User: The target is a contact-dependent growth inhibition system immunity protein from Nocardiopsis dassonvillei: MNRYKYRYDMIEHLFTAYLHQDWTIDGDSLEEVFQNVEPLQLLAPKIHGQIGQLLEENPTNEELEELFWGQWQTGYEPDDPEGEDWVGTLKRIMDICEGYMDKKSSREGE
The starting binder is: SEEEEEELGKKVIKEMKKIRKYLKGLPQTSNIIRTIAKADFVKKQAEQGEFDAVIAMILKQVEDYVEKVKKENN

This is the structural model for those sequences.
């Protein structure tokens, strides 16, 4: 049974509501989806935190594939211009989220 | 009040379950699929006692879309 069902609601929401099978209707890239979807921008701190928690569990790529493609049935596929797997994709999403967490704004000059 | 917030959460959970059932009975277009996922998310947040401005925004999107679908089926 998938032990992630209730722990990672923010990640699930991202991948099921916005990265579903026809996800490019919201944007042509992960960056554009976040840019075009205000709820994702507002949820970015929570998405970031949950991805960090998931990665701290050291999941294998196979476990992540079962989660994302098997359980959540996302239409998104990790982009492999540099050998990106699901861990790499999740790290990229964390980077995108950091842009919306307003750290620069709230700590101007850090 | 705290009692009113708890009752609102229970009402939201019941409404999202009802909406999910309704949408599952329709052709599974991309807009139906995403709305089901949004309803599931709102329900899960309400079950955890989470109901802030962003959850209310998503709830409104779900309700608006369901109302649109029901009008189109008349």
């Amino acid at each position: 049974m998938n032990r992630y069902k209730y722990r990672y609601d923010m990640i699930e929401h991202l991948f099921t509501a916005y990265l579903h099978q026809d996800w490019t209707i919201d944007g042509d890239s992960l960056e554009e989806v976040f840019q075009n979807v205000e709820p994702l921008q507002l949820l970015a701190p929570k998405i970031h935190g949950q991805i960090g928690q998931l990665l701290e569990e050291n999941p294998t790529n196979e476990e992540l594939e079962e989660l994302f493609w098997g359980q959540w049935q996302t239409g998104y596929e990790p982009d492999d211009p540099e050998g990106e797997d699901w861990v790499g994709t999740l790290k990229r999403i964390m980077d995108i989220c950091e842009g919306y967490m307003d750290k620069k704004s709230s700590r101007e000059g850090e | 009040s705290e009692e009113e917030e708890e009752e609102l959460g229970k009402k939201v959970i019941k409404e999202m379950k009802k909406i999910r059932k309704y949408l599952k009975g329709l052709p599974q277009t991309s807009n139906i699929i995403r709305t089901i996922a949004k309803a599931d998310f709102v329900k899960k947040q309400a079950e955890q006692g989470e109901f802030d401005a962003v959850i209310a925004m998503i709830l409104k999107q779900v309700e608006d879309y369901v109302e649109k679908v029901k009008k189109e089926n008349n």

Expert: All structures and outcomes here are computed predictions, untested by experiment.

User: The binder's Arg34 touches the target's Ala17 and Ile25 and forms a salt bridge with Asp26. Phe41 packs against the target's Met10, His13 and Leu43, and Met57 against Glu38, Pro39 and Leu42. What does Arg34Lys+Phe41Ala+Met57Arg do?

Expert: Predicted binding is far weaker, with no reliable pose. Lysine keeps the charge, but alanine probably leaves a cavity, and arginine brings charge to a partly nonpolar patch.

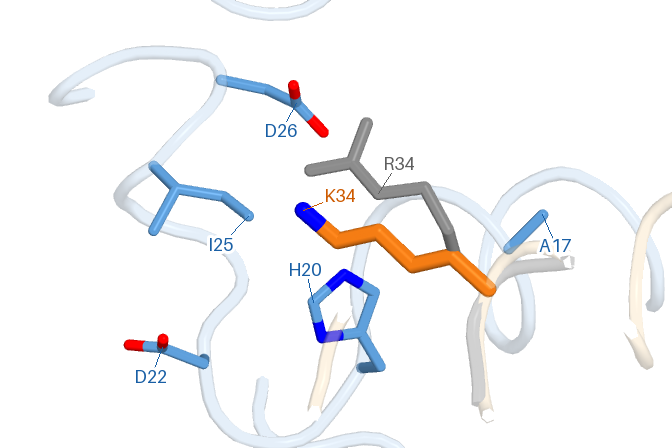
Arg34Lys overlaid on the earlier pose, old side chain gray and new orange, with target Ala17, Ile25 and Asp26 in blue. In every panel, a dashed line is a polar contact in that particular model; the discussion ignores those that don't recur across predictions.

User: What about Ala37Phe+Phe41Ile+Gln48Glu? Ala37 rests on the target's Thr16 and Ala17, and Gln48 hydrogen-bonds to its Asp9.

Expert: Predicted affinity falls sharply, and the binder's placement becomes uncertain. Phenylalanine may crowd alanine's spot, while glutamate could repel Asp9.

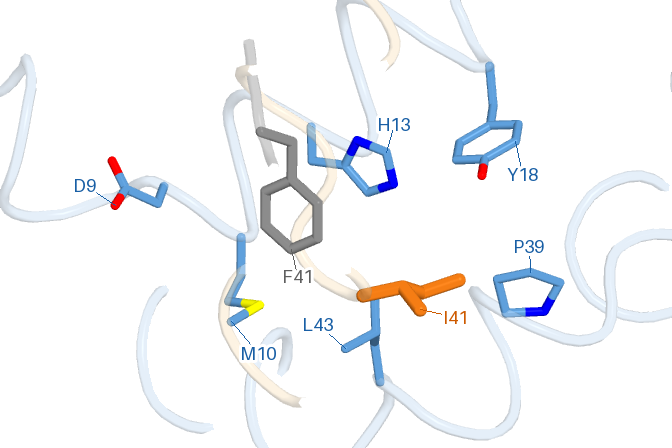
Phe41Ile overlaid near target Met10, His13 and Leu43.

User: Next is Ser30Asn+Phe41Arg+Glu47Lys. Ser30 hydrogen-bonds to the target's Asp22, and Glu47 grazes its Tyr6.

Expert: It comes out far behind in the prediction, without a dependable pose. Arginine probably suits the greasy Met10 and Leu43 poorly.

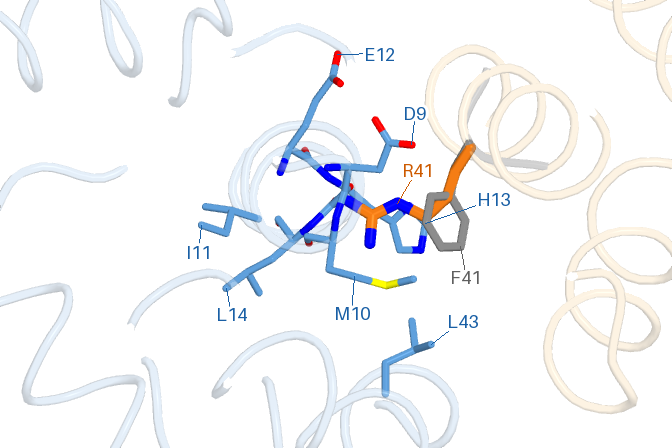
Phe41Arg overlaid near target Met10, His13 and Leu43.

User: And Arg34Tyr+Glu50Lys+Val54Asp? Glu50 brushes the target's Lys46, while Val54 nestles against its Pro39, Leu42 and Leu43.

Expert: This is computed to be very unfavorable, and no clear complex emerges. Burying aspartate is likely costly, tyrosine cannot keep Arg34's salt bridge, and Lys50 could repel Lys46.

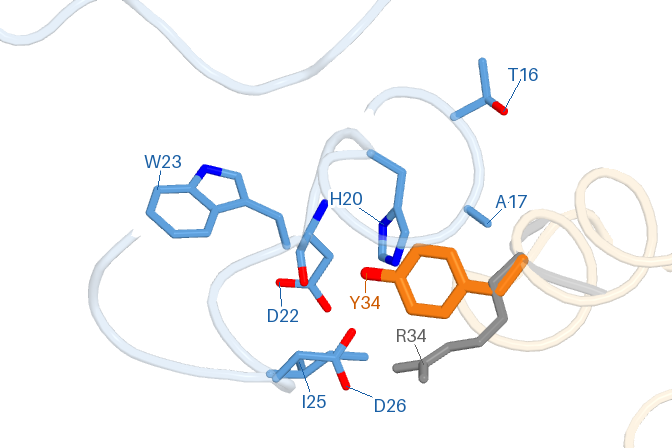
Arg34Tyr overlaid near target Ala17, Ile25 and Asp26.

User: Ile58 lies against the target's His13 and Pro39. How does Ser30Thr+Gln48Met+Ile58Met fare?

Expert: The modelled interaction gets much weaker, leaving the pose unresolved. Methionine cannot replace Gln48's hydrogen bond and may fit worse than branched Ile58, but the cause is unclear.

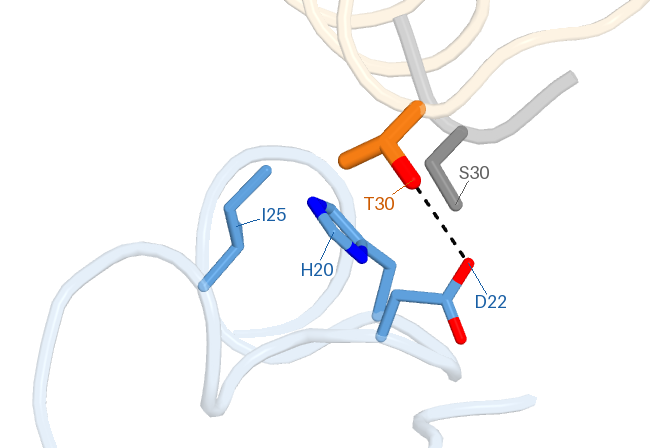
Ser30Thr near target His20, Asp22 and Ile25.

User: Val12Ile+Asn31Ser+Lys38Pro changes two residues without steady target contacts, plus Lys38, which leans on the target's Tyr18. What happens?

Expert: Predicted binding is much weaker, with no trustworthy pose. Proline lacks a backbone NH and probably disrupts the middle of the binder's second helix.

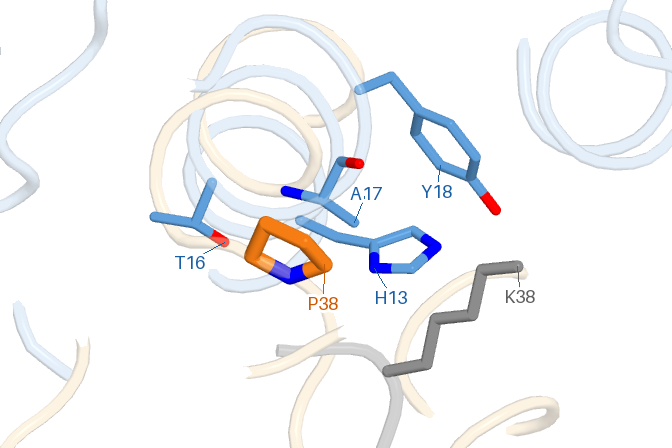
Lys38Pro overlaid near target Ala17 and Tyr18.

User: Gln45 hydrogen-bonds to the target's Asp9. What of Phe41Asn+Gln45Ile+Val54Arg?

Expert: Predicted affinity drops steeply, and the binder finds no definite position. The polarity looks backwards: polar groups replace nonpolar packing, while isoleucine cannot bond to Asp9.

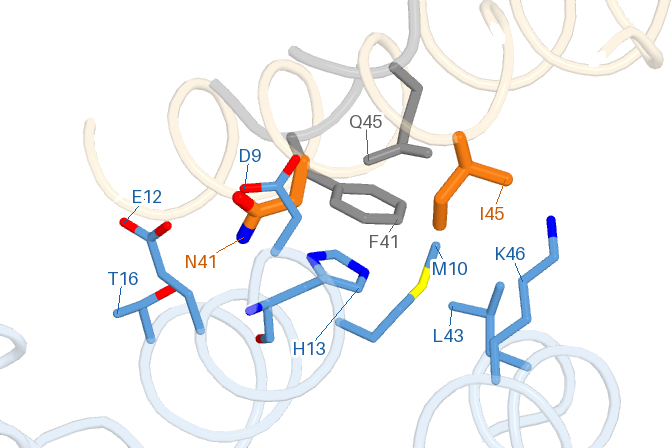
Phe41Asn+Gln45Ile overlaid near target Asp9, Met10 and His13.

User: How about Arg34Met+Phe41Leu+Met57Asn, at the first variant's positions?

Expert: The prediction puts it far behind, with the docking uncertain. Methionine forfeits the salt bridge, and leucine and asparagine probably cover less target surface than their predecessors.

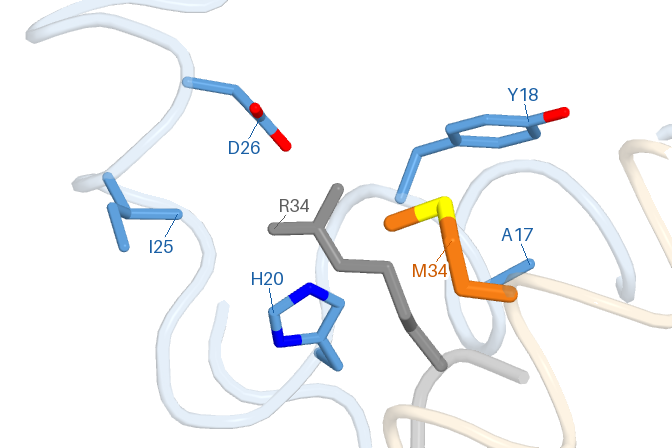
Arg34Met near target Ala17, Ile25 and Asp26.

User: Asn31Ser+Lys38Pro+Ala53Pro again replaces the lysine beside the target's Tyr18, while Ala53 has no steady contact. What is the result?

Expert: The modelled interaction weakens greatly and has no settled pose. Pro38 is again the suspect, although Asn31Ser accompanies it both times.

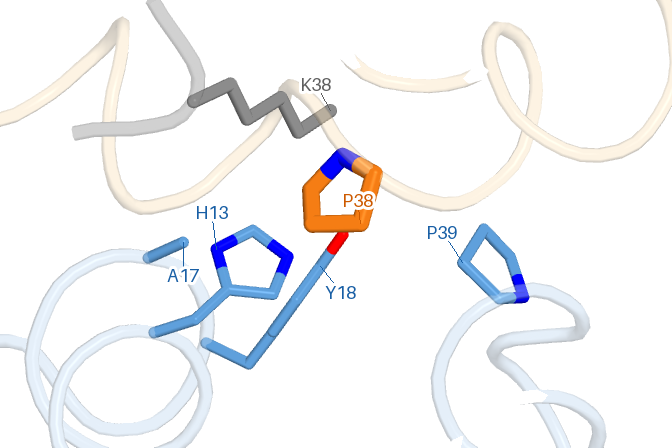
Lys38Pro overlaid near target His13, Ala17 and Tyr18.

User: Ala37Tyr+Lys38Ile+Ile58His alters residues facing the target's Thr16, Ala17, Tyr18, His13 and Pro39. How does it compare?

Expert: It is computed to be strongly unfavorable, lacking a credible pose. Like phenylalanine, tyrosine may be too big at 37, and histidine adds polarity against Pro39.

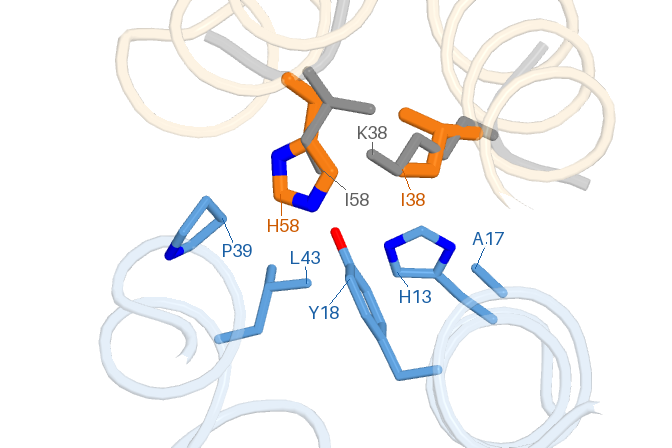
Ile58His+Lys38Ile near target His13, Tyr18 and Pro39.

User: And Lys18Glu+Asp52Asn+Val69Ala? Only Asp52 steadily contacts the target, through a salt bridge with Lys46.

Expert: Predicted binding is stronger, making this the best design so far. Asn52 only grazes Lys46, Glu18 and Ala69 make no steady contact, and Arg34 stops packing on the target's Ala17. The contacts don't explain the gain, but that salt bridge seems dispensable.

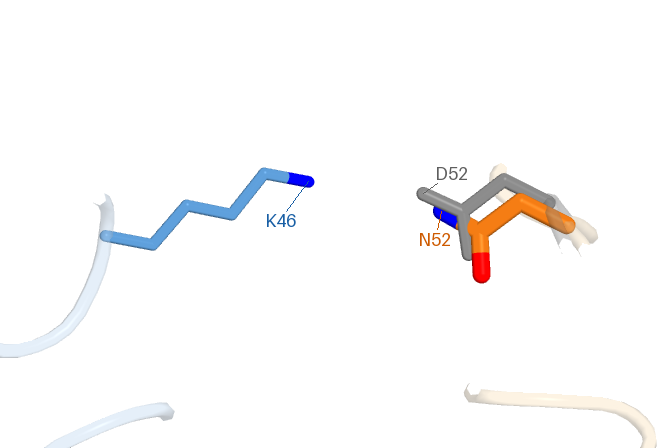
Asp52Asn beside target Lys46.

User: Building on that, what does Lys21Glu+Asn31Pro+Phe51Leu do? None of these residues steadily touches the target.

Expert: Predicted affinity falls a long way, and the pose becomes unreliable. With no direct contact to blame, an effect on the binder's own fold is possible.

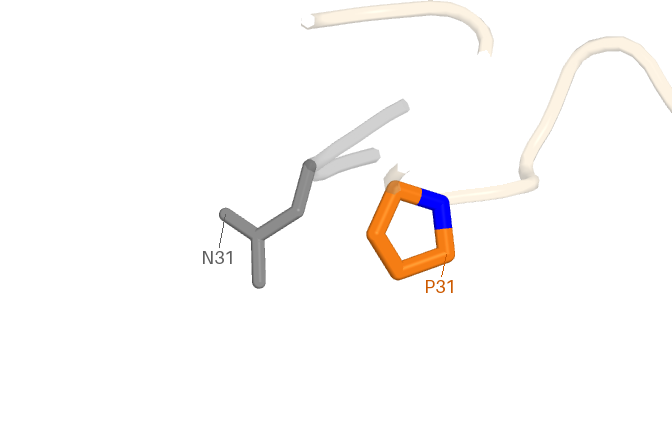
Asn31Pro overlaid, with no target residue close enough to draw.

User: What about Ser30Leu+Phe41Val+Gln45Leu, at the contacts with the target's Asp22, Met10, His13, Leu43 and Asp9?

Expert: It lands far behind in the prediction, with no convincing pose. Neither leucine side chain can hydrogen-bond to an aspartate, and valine probably underfills Phe41's space.

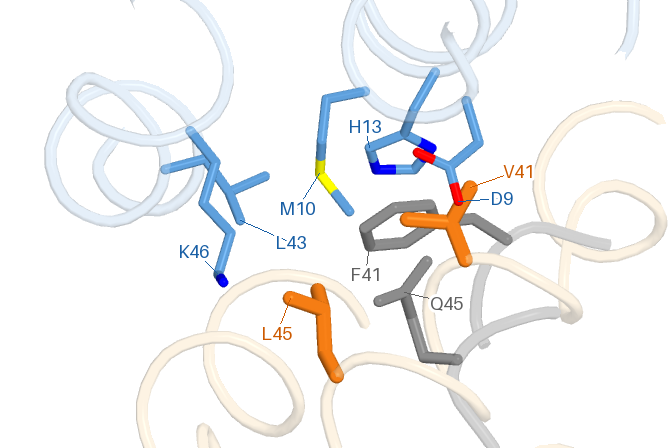
Phe41Val+Gln45Leu near target Asp9, Met10 and Leu43.

User: Lys17Glu+Arg20Met+Lys21Glu+Asn31Pro changes three first-helix residues and Asn31, all without steady target contacts. How does it do?

Expert: The modelled interaction gets stronger, so this becomes the best design so far. The new residues make no steady contacts either. However, Arg34 now packs on the target's His20, Ser30 stops packing on Asp22, and Asp40 sits near the like-charged Glu12. Removing positive charges may ease repulsion within the binder, and proline can suit a helix's start, though Lys21Glu and Asn31Pro fared poorly alongside Phe51Leu.

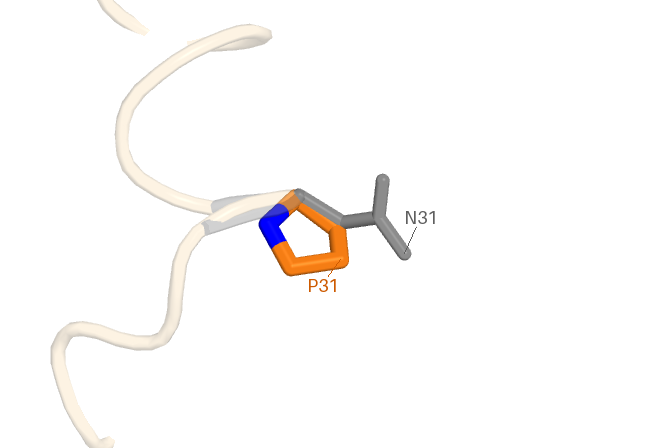
Asn31Pro, with no target residue near enough to show.

User: Now Asp40 lies near the target's Glu12, and Glu47 hydrogen-bonds to its Tyr6. What does Asp40Gln+Phe41Asn+Glu47Lys+Val54Gly give?

Expert: Much weaker predicted binding, and no well-defined pose. Any relief of charge repulsion is probably outweighed by losing the nonpolar bulk of Phe41 and Val54.

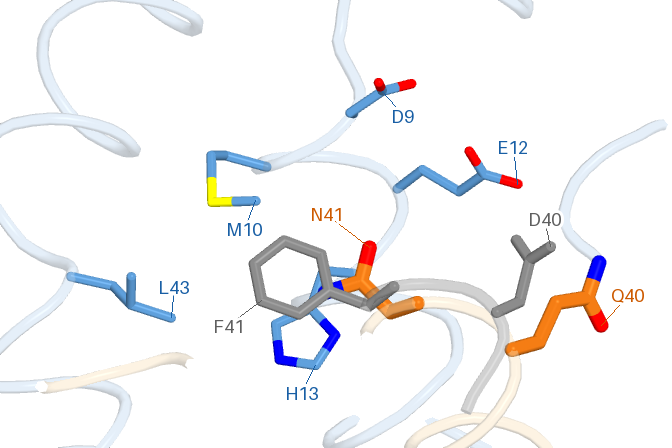
Phe41Asn+Asp40Gln near target Met10, Glu12 and His13.

User: And Gly9Ala+Gln48Leu+Phe51Leu? Gln48 packs on the target's Tyr6 and hydrogen-bonds to its Asp9, while the others have no steady contact.

Expert: Predicted affinity rises, and this is now the best design so far. Leu48 keeps the Tyr6 contact without the hydrogen bond, and Ala9 and Leu51 make no steady contact. Leucine may suit the aromatic ring, and alanine may steady the first helix, but their effects can't be separated. Every change from the unfavorable Lys21Glu+Asn31Pro+Phe51Leu variant is now present, so context seems to matter.

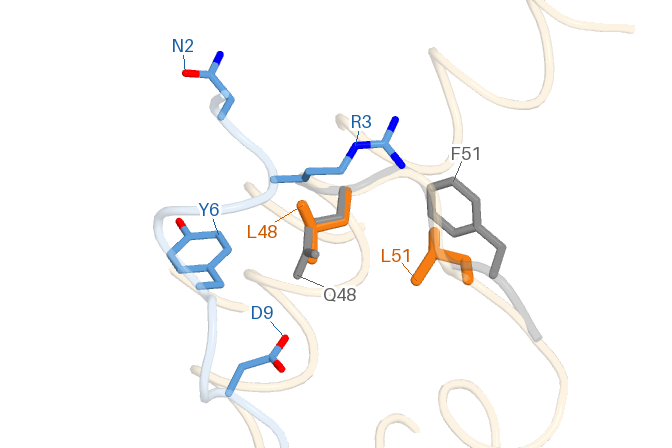
Gln48Leu+Phe51Leu near target Tyr6 and Asp9.

User: What of Ser30Glu+Phe41Leu+Leu48Ala? Ser30 contacts the target's Asp22, Phe41 its Met10, His13 and Leu43, and Leu48 its Tyr6.

Expert: The combination is computed to be highly unfavorable, with the pose in doubt. Glutamate likely repels Asp22, while the other changes shrink packing side chains.

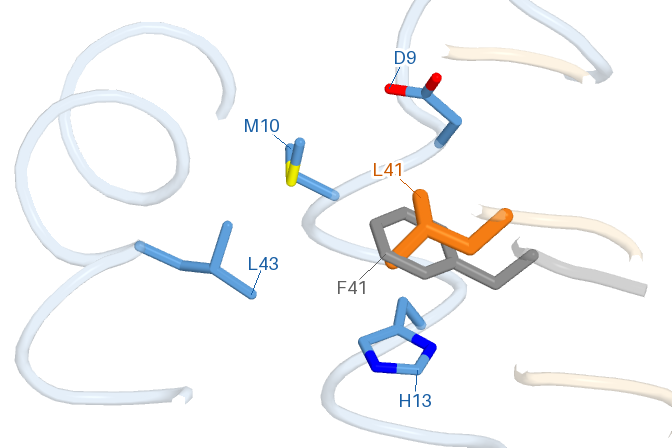
Phe41Leu near target Met10, His13 and Leu43.

User: Which design is best overall?

Expert: The one combining Lys18Glu+Asp52Asn+Val69Ala, Lys17Glu+Arg20Met+Lys21Glu+Asn31Pro and Gly9Ala+Gln48Leu+Phe51Leu. It has a confidently modelled interface and far stronger predicted binding than the start: SEEEEEELAKKVIKEMEEIMEYLKGLPQTSPIIRTIAKADFVKKQAELGELNAVIAMILKQVEDYVEKAKKENN

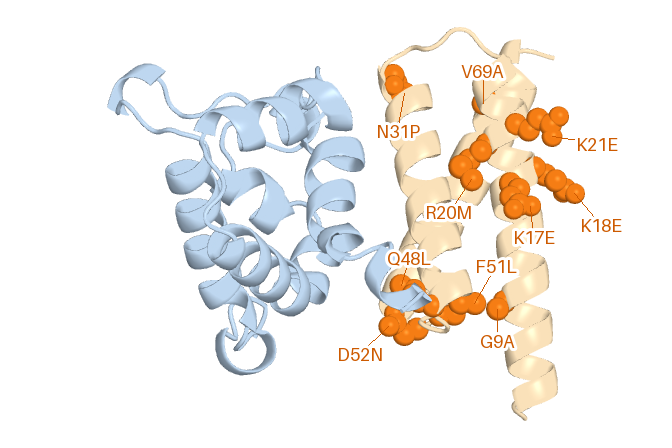
The final complex, target pale blue and binder pale orange, with changed side chains as orange spheres.

User: What does this target want from a binder?

Expert: The predictions favor a nonpolar core on the binder's second and third helices. Phe41 covers the target's Met10, His13 and Leu43, while Val54, Met57 and Ile58 gather around its Pro39. Every variant replacing Phe41 comes out far behind, though always with other changes and never with another aromatic residue.

Nearby, they favor a small Ala37 against the target's Thr16 and Ala17, Lys38's long chain against Tyr18, and Leu48 against Tyr6. Polar binder residues complete the interface: Ser30 and Arg34 pair with the target's Asp22, Gln45 with Asp9, Lys44 with Glu12, Glu47 with Tyr6, and Glu50 with Lys46.

They disfavor shrinking or charging the core, bulky rings at 37, proline at 38, and acids facing the target's aspartates, all inferences from combined changes. The predicted gains come from variants that keep the core intact and mostly alter residues outside the interface.